# Nanobody variants against a bacterial nucleotidyltransferase substrate binding protein like protein

The target is a nucleotidyltransferase substrate binding protein like protein from bacteria.

Target sequence: MCKDKDKVRLQHMLDAAVKAIEFTKVRKREELDKDELLALALVRLLEILGEAAKGVSVPTRNKFPAIPWKSIAGTRDRLIHGYYDVDLNIVWKIITEDLPALKTQLEKLLAKRP

Starting nanobody, numbered sequentially rather than by an antibody scheme: QVQLVESGGGLVQPGGSLRLSCVASGFSLSSPIKYSIGWFRQAPGKEREGLSLIHELFDGSTSYSDSVKGRFTISRDNAKNTVYLQMNSLKPEDTAVYYCVAYLWLPDGYPAYWGQGTQVTVSS

Predicted complex (target, then binder):
């Protein structure tokens, strides 16, 4: 099993992914252009996801190599240029195309003690 | 039905090189389905160890375990539906059965498909 600190960071990743998916569930891409609160919330959730992934230890990353740890951690860096510099198409793409699969894997990882 | 078939294993001296191939069938590397594909190994008496994977999630990336970073290189040829592992500077500690693995990132699942493995032995 991973360290207690890693388990917290994995749970933070899952929580951020779940919230981002939920906030977009019945929405359209165009709503991000019109709803600044939603857009800022989604950007912040992706920053939390990337920060948490960056903090997961190497031994834990090695146990779950199918998770793209470097790409997830790099998501935060792409979003730190301020809200004018954030590409909302990329934000939308990550949340709608990538987070559902990551959520499923994190749920299995956190639930499984085979 | 997804199948992965490894080849290219064998006996090699320390410091030598091998190139492993993994041919996929029942699944296309050019597919729009999100996936991760790559290599694990298992030495006798040890747990399986992930070595290197190509990930189609997020902006795409390639990962390497610290034990092989700088010595092994993963690559693919989508036209041949094949993934490669170039192994350089081989050490006796690299002796193991090497497995190709594909994870399909489906909306309702994360199935993994494993090859049968190919033996790599690094010995004088």
């Amino acid at each position: 099993m991973c360290k207690d600190k890693d388990k917290v960071r994995l749970q933070h990743m899952l929580d951020a992914a779940v919230k981002a998916i939920e906030f977009t569930k019945v929405r359209k891409r165009e709503e991000l252009d019109k709803d600044e609160l939603l857009a800022l919330a989604l950007v912040r959730l992706l920053e939390i996801l990337g920060e948490a992934a960056k903090g997961v230890s190497v031994p834990t990353r090695n146990k779950f190599p199918a998770i793209p740890w470097k790409s997830i951690a790099g998501t935060r860096d792409r979003l730190i240029h301020g809200y004018y510099d954030v590409d909302l198409n990329i934000v939308w793409k990550i949340i709608t195309e990538d987070l559902p699969a990551l959520k499923t894997q994190l749920e299995k990882l956190l639930a499984k003690r085979p | 039905q997804v199948q992965l078939v490894e080849s290219g294993g064998g006996l090699v001296q320390p410091g030598g090189s091998l190139r492993l191939s993994c041919v996929a069938s029942g699944f296309s590397l050019s597919s729009p389905i999100k996936y991760s594909i790559g290599w694990f190994r298992q030495a006798p008496g040890k747990e399986r160890e992930g070595l290197s994977l190509i990930h189609e999630l997020f902006d795409g990336s390639t990962s390497y375990s610290d034990s092989v970073k700088g010595r092994f290189t993963i690559s693919r040829d989508n036209a041949k539906n094949t993934v490669y592992l170039q192994m350089n500077s081989l050490k006796p500690e690299d002796t193991a059965v090497y497995y190709c693995v594909a994870y399909l990132w489906l909306p309702d699942g994360y199935p993994a498909y494993w090859g049968q493995g190919t033996q790599v032995t690094v010995s004088s």

All structures and binding outcomes here are computed predictions, with no experiment behind them.

## F58Y

Against the starting design, our current lead, the F58Y variant is predicted to lose on affinity. Phe58, in the binder's CDR2, nestles among target residues including Leu49, Ile72, Ile94, Leu99 and Leu102. The tyrosine variant has no reliable pose to inspect, but such a greasy pocket probably offers the added hydroxyl little room or compensation for leaving water.

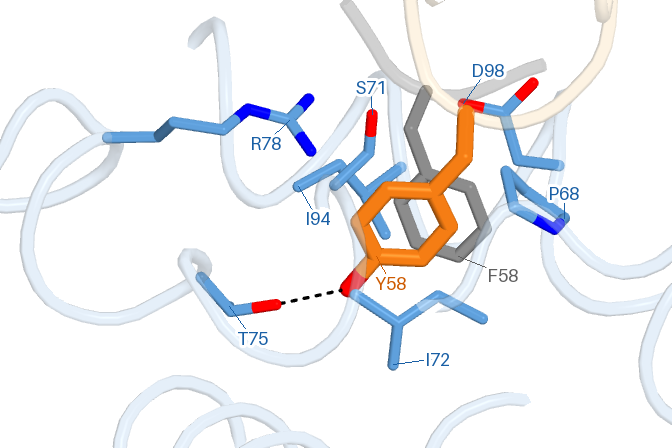
F58Y, with the old side chain gray, the new one orange and target residues, including Ile72, Ile94 and Asp98, blue. Each close-up shows one of several predicted models, with close polar atoms joined by dashes; only those that persist from model to model count as bonds in the text.

## H55I

H55I in the binder is expected to lower affinity sharply. His55 of CDR2 lies against target Ala66 and Pro68 and hydrogen-bonds to the backbone of Pro65 and Ala66. An isoleucine side chain cannot make those bonds, which may contribute to the loss, although the variant's placement is too uncertain to tell.

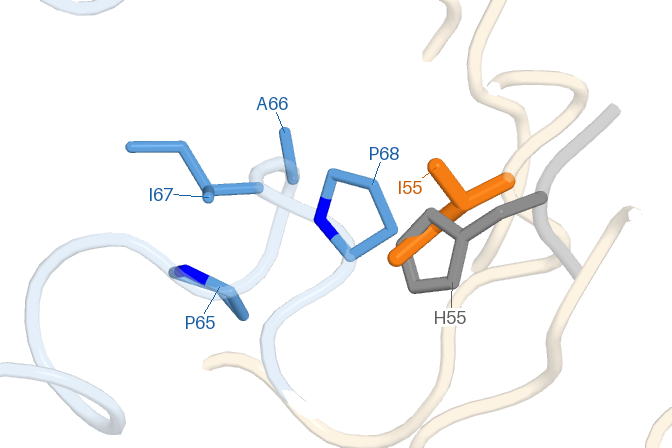
H55I beside the target loop from Pro65 to Pro68.

## S36W

The S36W variant's affinity is estimated to be far below that of the current lead. The small Ser36 in CDR1 hydrogen-bonds to the backbone of target Ala66. No convincing complex emerges with tryptophan, and I suspect the indole is too large for so close an approach.

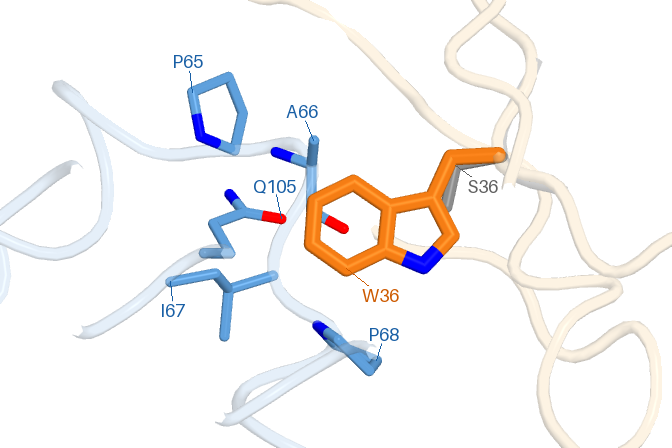
S36W laid onto the earlier design's pose, with target Pro65 to Pro68 and Gln105.

## S61R

The predicted binding outlook for S61R is neutral. Ser61 in CDR2 hydrogen-bonds to target Ser71, which arginine only grazes. Elsewhere, binder Trp105 gains contact with target Ala66, while binder Lys69 comes near the similarly charged target Lys70. These small changes may offset each other, and the current lead keeps its serine.

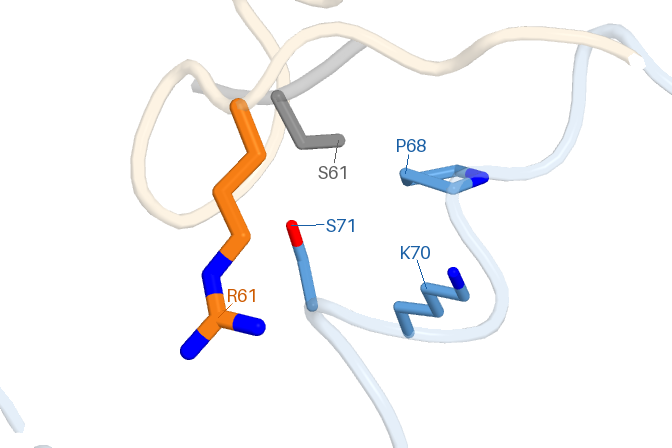
S61R near target Pro68, Lys70 and Ser71.

## H55L

The modelled outcome of H55L is a large loss in target engagement. Like isoleucine, leucine replaces the flat, polar imidazole with a branched hydrocarbon that cannot hydrogen-bond to the backbone of target Pro65 and Ala66. The pose is again unreliable, but hydrophobic bulk alone seems a poor substitute for binder His55.

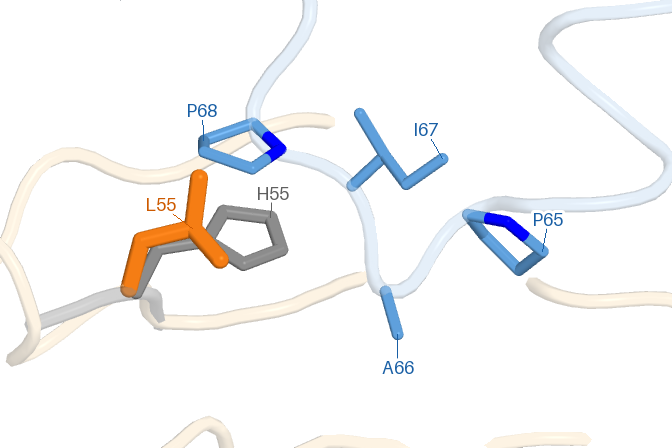
H55L superimposed on the earlier design's pose, beside target Pro65 to Pro68.

## Y110T

Against the current lead, the Y110T variant wins on predicted affinity by a wide margin. Tyr110 in CDR3 rests against target Ala66 and Gln105 and hydrogen-bonds to the latter, whereas threonine just brushes Ala101 and Gln105. Binder Trp105 now reaches target Ala66, and binder Phe58 gains a backbone hydrogen bond to target Arg78 while losing touch with Pro68.

My reading is that the tyrosine, despite its own contacts, keeps the rest of the binder from seating well. Y110T is carried forward as the current lead.

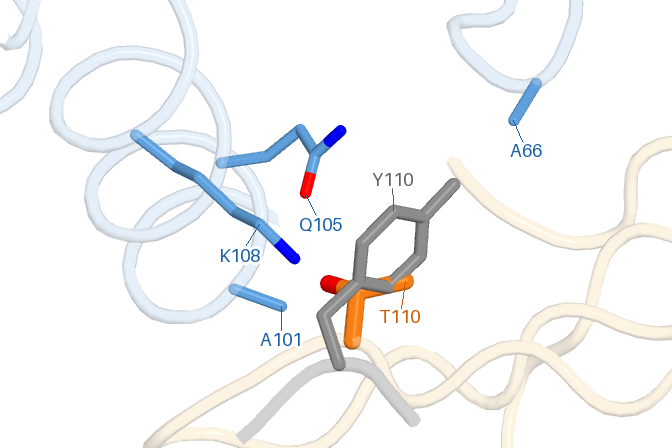
Y110T with target Ala66, Ala101, Gln105 and Lys108.

## L53D

L53D is expected to weaken binding greatly. Leu53 in CDR2 leans on target Pro65, while aspartate finds no lasting partner. Binder Ser36 and His55 also lose their hydrogen bonds to the backbone of target Ala66. New contacts appear, such as binder Tyr103 against target Pro65, but they apparently cannot make up for the loosened hold on this loop.

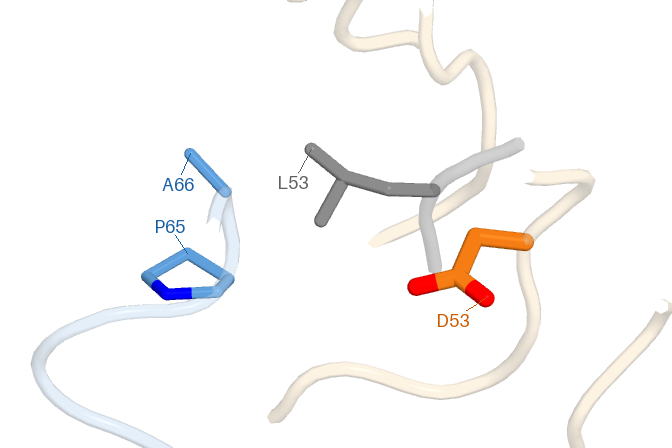
L53D next to target Pro65 and Ala66.

## P107H

The P107H variant's estimated affinity is much lower than the current lead's. Pro107 in CDR3 makes a backbone hydrogen bond to target Thr104. Histidine could offer the same carbonyl, so the loss may come from giving up proline's restraint on the loop or from adding bulk. Without a dependable pose, I cannot separate the two.

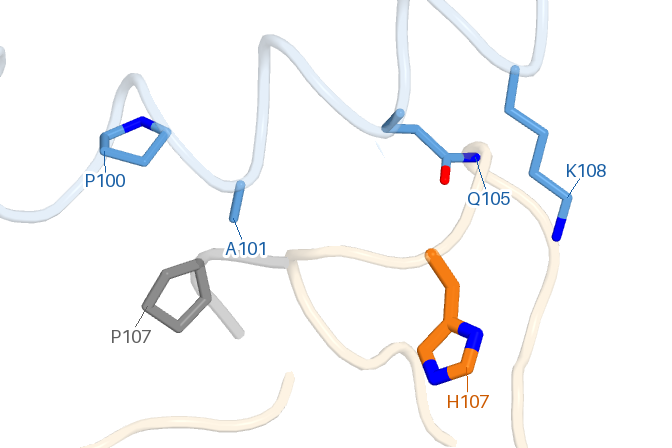
P107H laid onto the earlier design's pose, with target Pro100, Ala101, Gln105 and Lys108.

## L57K

For L57K, the computed binding outlook is strongly negative. Leu57 in CDR2 fits against target Pro68 and Asp98. Lysine might look attractive near the target's acidic Glu97 and Asp98, yet the variant cannot be placed with confidence. The position probably needs leucine's compact nonpolar shape, and binder Lys34 already pairs with those acids.

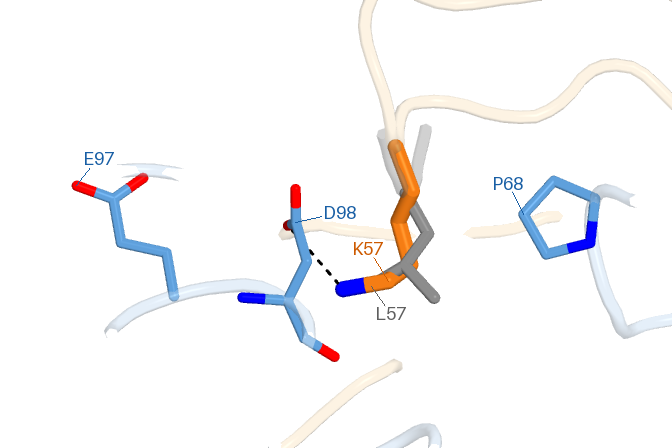
L57K among target Pro68, Glu97 and Asp98.

## S36W on the Y110T background

With Thr110 in place, the predicted result of S36W is again a large loss in binding. The edit removes the serine hydroxyl that bonds to the backbone of target Ala66, and no trustworthy pose results. Shrinking binder residue 110 does not appear to make room for an indole here.

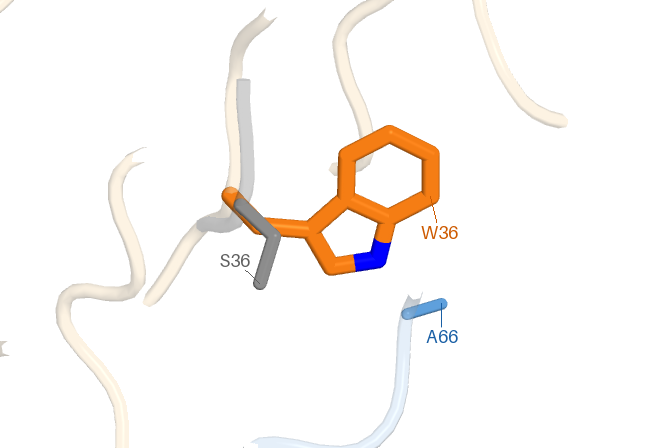
S36W beside target Ala66.

## H55I on the Y110T background

Against the current lead, the H55I variant loses heavily on predicted affinity. This time there is a pose to read: isoleucine still meets target Pro68, but loses both the packing and the backbone hydrogen bond at Ala66. Binder Phe58 also drops its bond to target Arg78. Binder Leu53 picks up target Ala66 and binder Asp59 bonds to target Ser71, seemingly too little to replace the histidine.

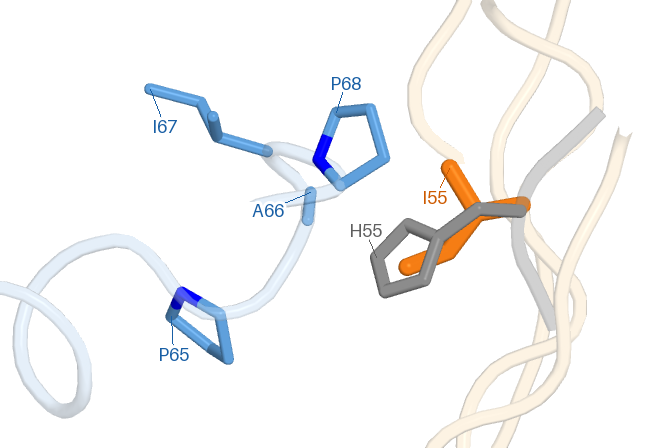
H55I with target Pro65, Ala66, Ile67 and Pro68.

## K34N

K34N in the binder is expected to reduce affinity severely. Lys34 in CDR1 forms salt bridges with target Glu97 and Asp98. The shorter, neutral asparagine manages only a hydrogen bond to the Glu97 backbone, and the bond between binder Phe58 and target Arg78 goes too. This acidic patch seems to need a positive charge on a long arm.

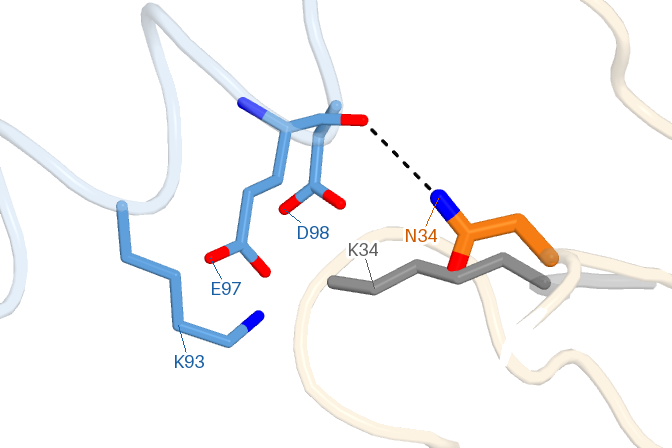
K34N facing target Lys93, Glu97 and Asp98.

## L53I

The L53I variant's affinity is estimated to fall far short of the current lead's. Leucine and isoleucine both sit against target Pro65, so the contacts do not explain the drop. Branching closer to the backbone might disturb the binder's own CDR2 geometry, but that is conjecture.

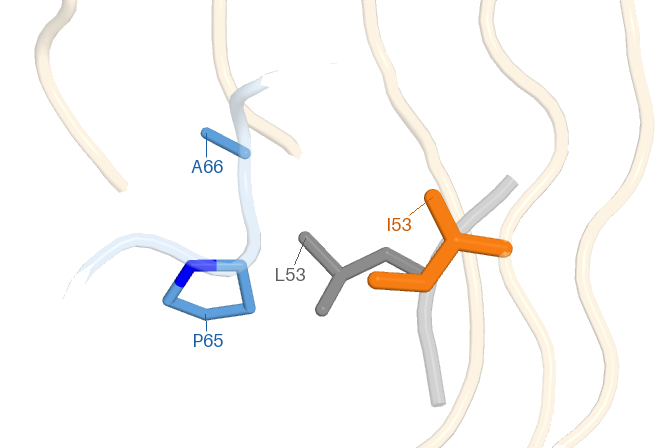
L53I alongside target Pro65 and Ala66.

## W105F

The modelled binding outlook for W105F is neutral. Trp105 in CDR3 covers target Ala66, Ile67, Ala101 and Gln105, and phenylalanine retains all but Ile67. Binder Leu57 and Tyr103 gain contact with target Ala101 and Pro65, respectively, while binder Pro107 loses its bond to target Thr104. A smaller aromatic ring appears adequate but brings no clear advantage, so Trp105 stays.

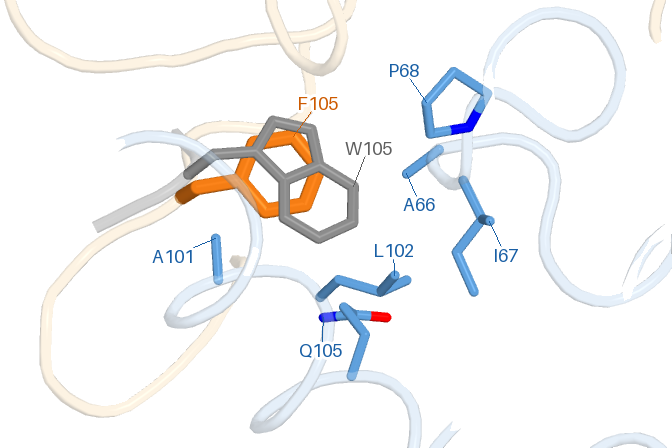
W105F with target residues including Ala66, Ile67, Ala101 and Gln105.

## F58S

The computed effect of F58S is a major loss in target engagement. Serine is too small and polar to replace the ring lodged among target Leu49, Ile72, Ile94, Leu99 and Leu102, and the variant finds no well-defined binding mode. Taken with F58Y, this suggests a pocket selective for both size and nonpolar character.

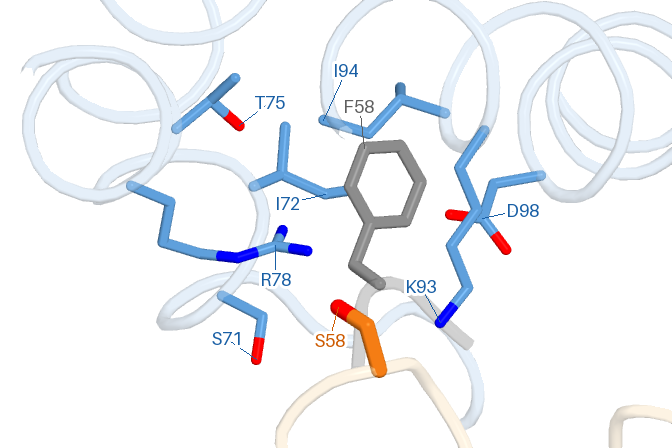
F58S overlaid on the earlier design's pose, with target residues including Ile72, Arg78, Ile94 and Asp98.

## E56T

Against the current lead, the E56T variant is predicted to win on affinity. Neither residue at this CDR2 position makes persistent contact with the target, so direct contacts offer no explanation. Threonine may steady the stretch bearing binder His55, Leu57 and Phe58, or removing a negative charge may help at a distance. E56T joins Y110T in the current lead.

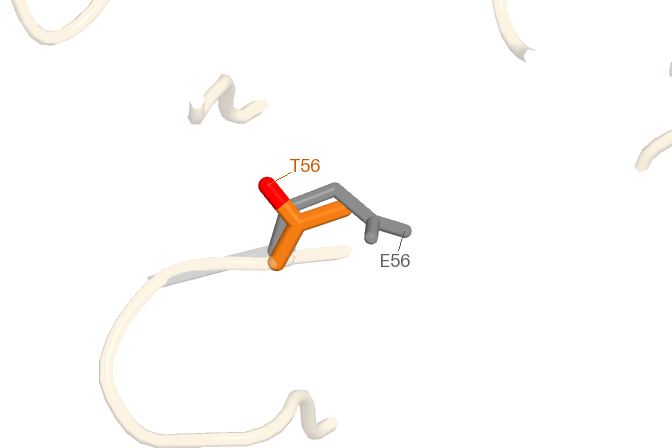
E56T, with no target residue near enough to be drawn.

## L53M

L53M is expected to lower affinity for the target. Where binder Leu53 rests on target Pro65, methionine makes only glancing contact. Its flexible, unbranched chain probably matches the proline ring less well. With aspartate and isoleucine also falling behind, the preference seems to be for leucine's particular shape.

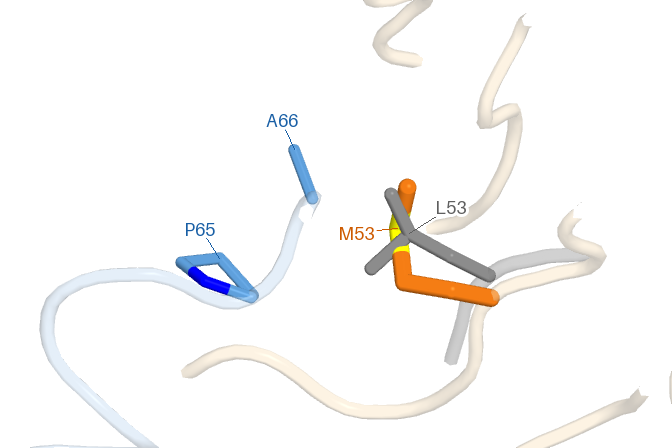
L53M near target Pro65 and Ala66.

## H55W

The H55W variant's estimated affinity is far lower than that of the current lead. Tryptophan keeps the hydrogen bond to the backbone of target Ala66, but its packing shifts from Ala66 and Pro68 to Ile67 and Pro68. Binder Ser36 lets go of target Ala66, binder Gly60 loses its backbone bond to target Ser71, and binder Lys69 approaches target Lys70.

Binder Phe58 and Trp105 do gain contact with target Pro68, but the larger ring appears to displace its neighbours. Keeping the hydrogen bond at position 55 is evidently not enough.

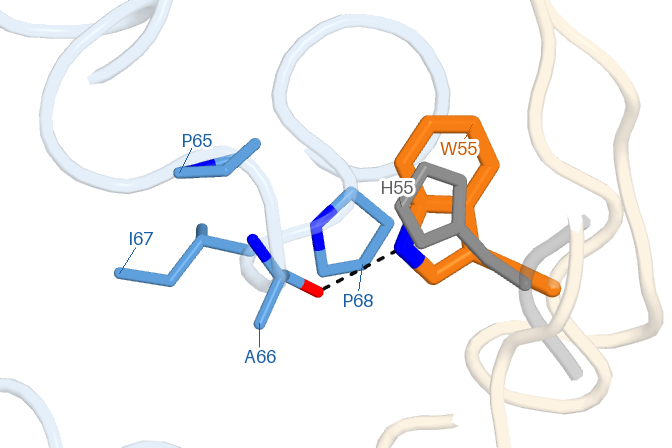
H55W against the target loop from Pro65 to Pro68.

## W105D

For W105D, the predicted binding outlook is very poor. In the current lead, Trp105 spans target Ala66, Ile67, Ala101, Leu102 and Gln105, and aspartate holds on to none of them. Binder Lys34 also loses its salt bridge to target Glu97, though binder Asp59 gains one with target Lys93. Since phenylalanine is tolerated, the likely problem is swapping a broad ring for a short, charged group over a mostly nonpolar patch.

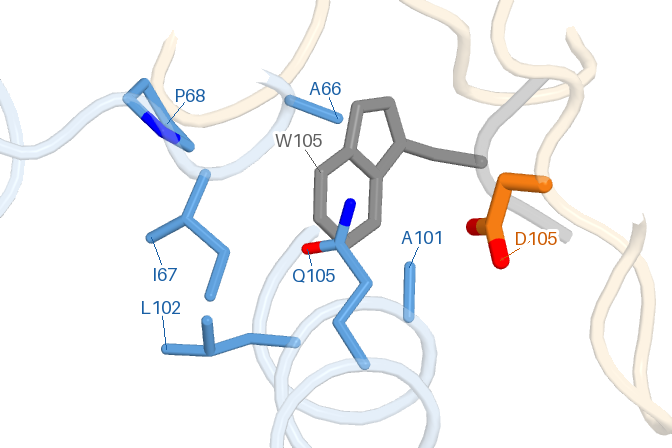
W105D with target residues including Ala66, Ile67, Ala101, Leu102 and Gln105.

## Y110T and E56T together

The best design in the series carries Y110T and E56T. Its modelled interface is confident, and its predicted binding is far better than that of the start.

Final sequence: QVQLVESGGGLVQPGGSLRLSCVASGFSLSSPIKYSIGWFRQAPGKEREGLSLIHTLFDGSTSYSDSVKGRFTISRDNAKNTVYLQMNSLKPEDTAVYYCVAYLWLPDGTPAYWGQGTQVTVSS

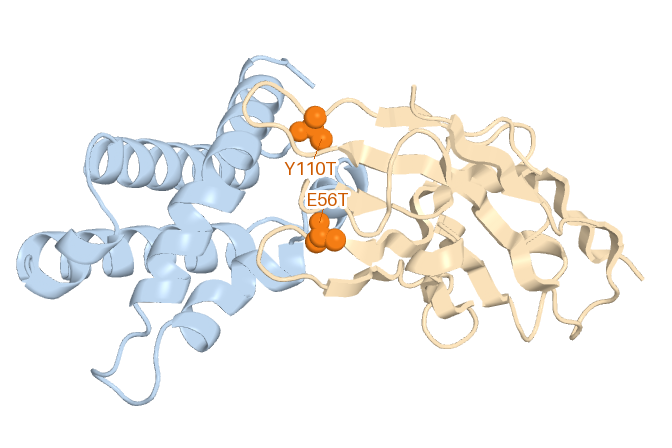
The whole final complex, with the target pale blue, the binder pale orange and the side chains changed by E56T and Y110T as orange spheres.

## What this target wants from a binder

The predictions favor phenylalanine at binder position 58, filling the hydrophobic pocket among the target's helices, with leucine beside it at 57. They favor lysine at 34 to pair with target Glu97 and Asp98, and an aromatic ring at 105, either tryptophan or phenylalanine, over target Ala66, Ala101 and Gln105.

The target loop from Pro65 to Pro68 appears to demand a close fit. The preferred binder residues are a small, hydrogen-bonding serine at 36, leucine at 53 and histidine at 55, which combines a polar ring with modest size. In CDR3, proline is favored over histidine at 107. Binder Phe40 and Tyr103 also touch the target loop, and binder Asp59 pairs with target Arg78, but no variant tests them.

Threonine is favored over tyrosine at 110 and over glutamate at 56, although it makes little or no target contact in either place. The changes to avoid are bulk at 36, aliphatic or oversized residues at 55, polar groups at 58, loss of the charge at 34, and the charged replacements tried at 53, 57 and 105. At 53, even isoleucine and methionine are predicted to cost affinity.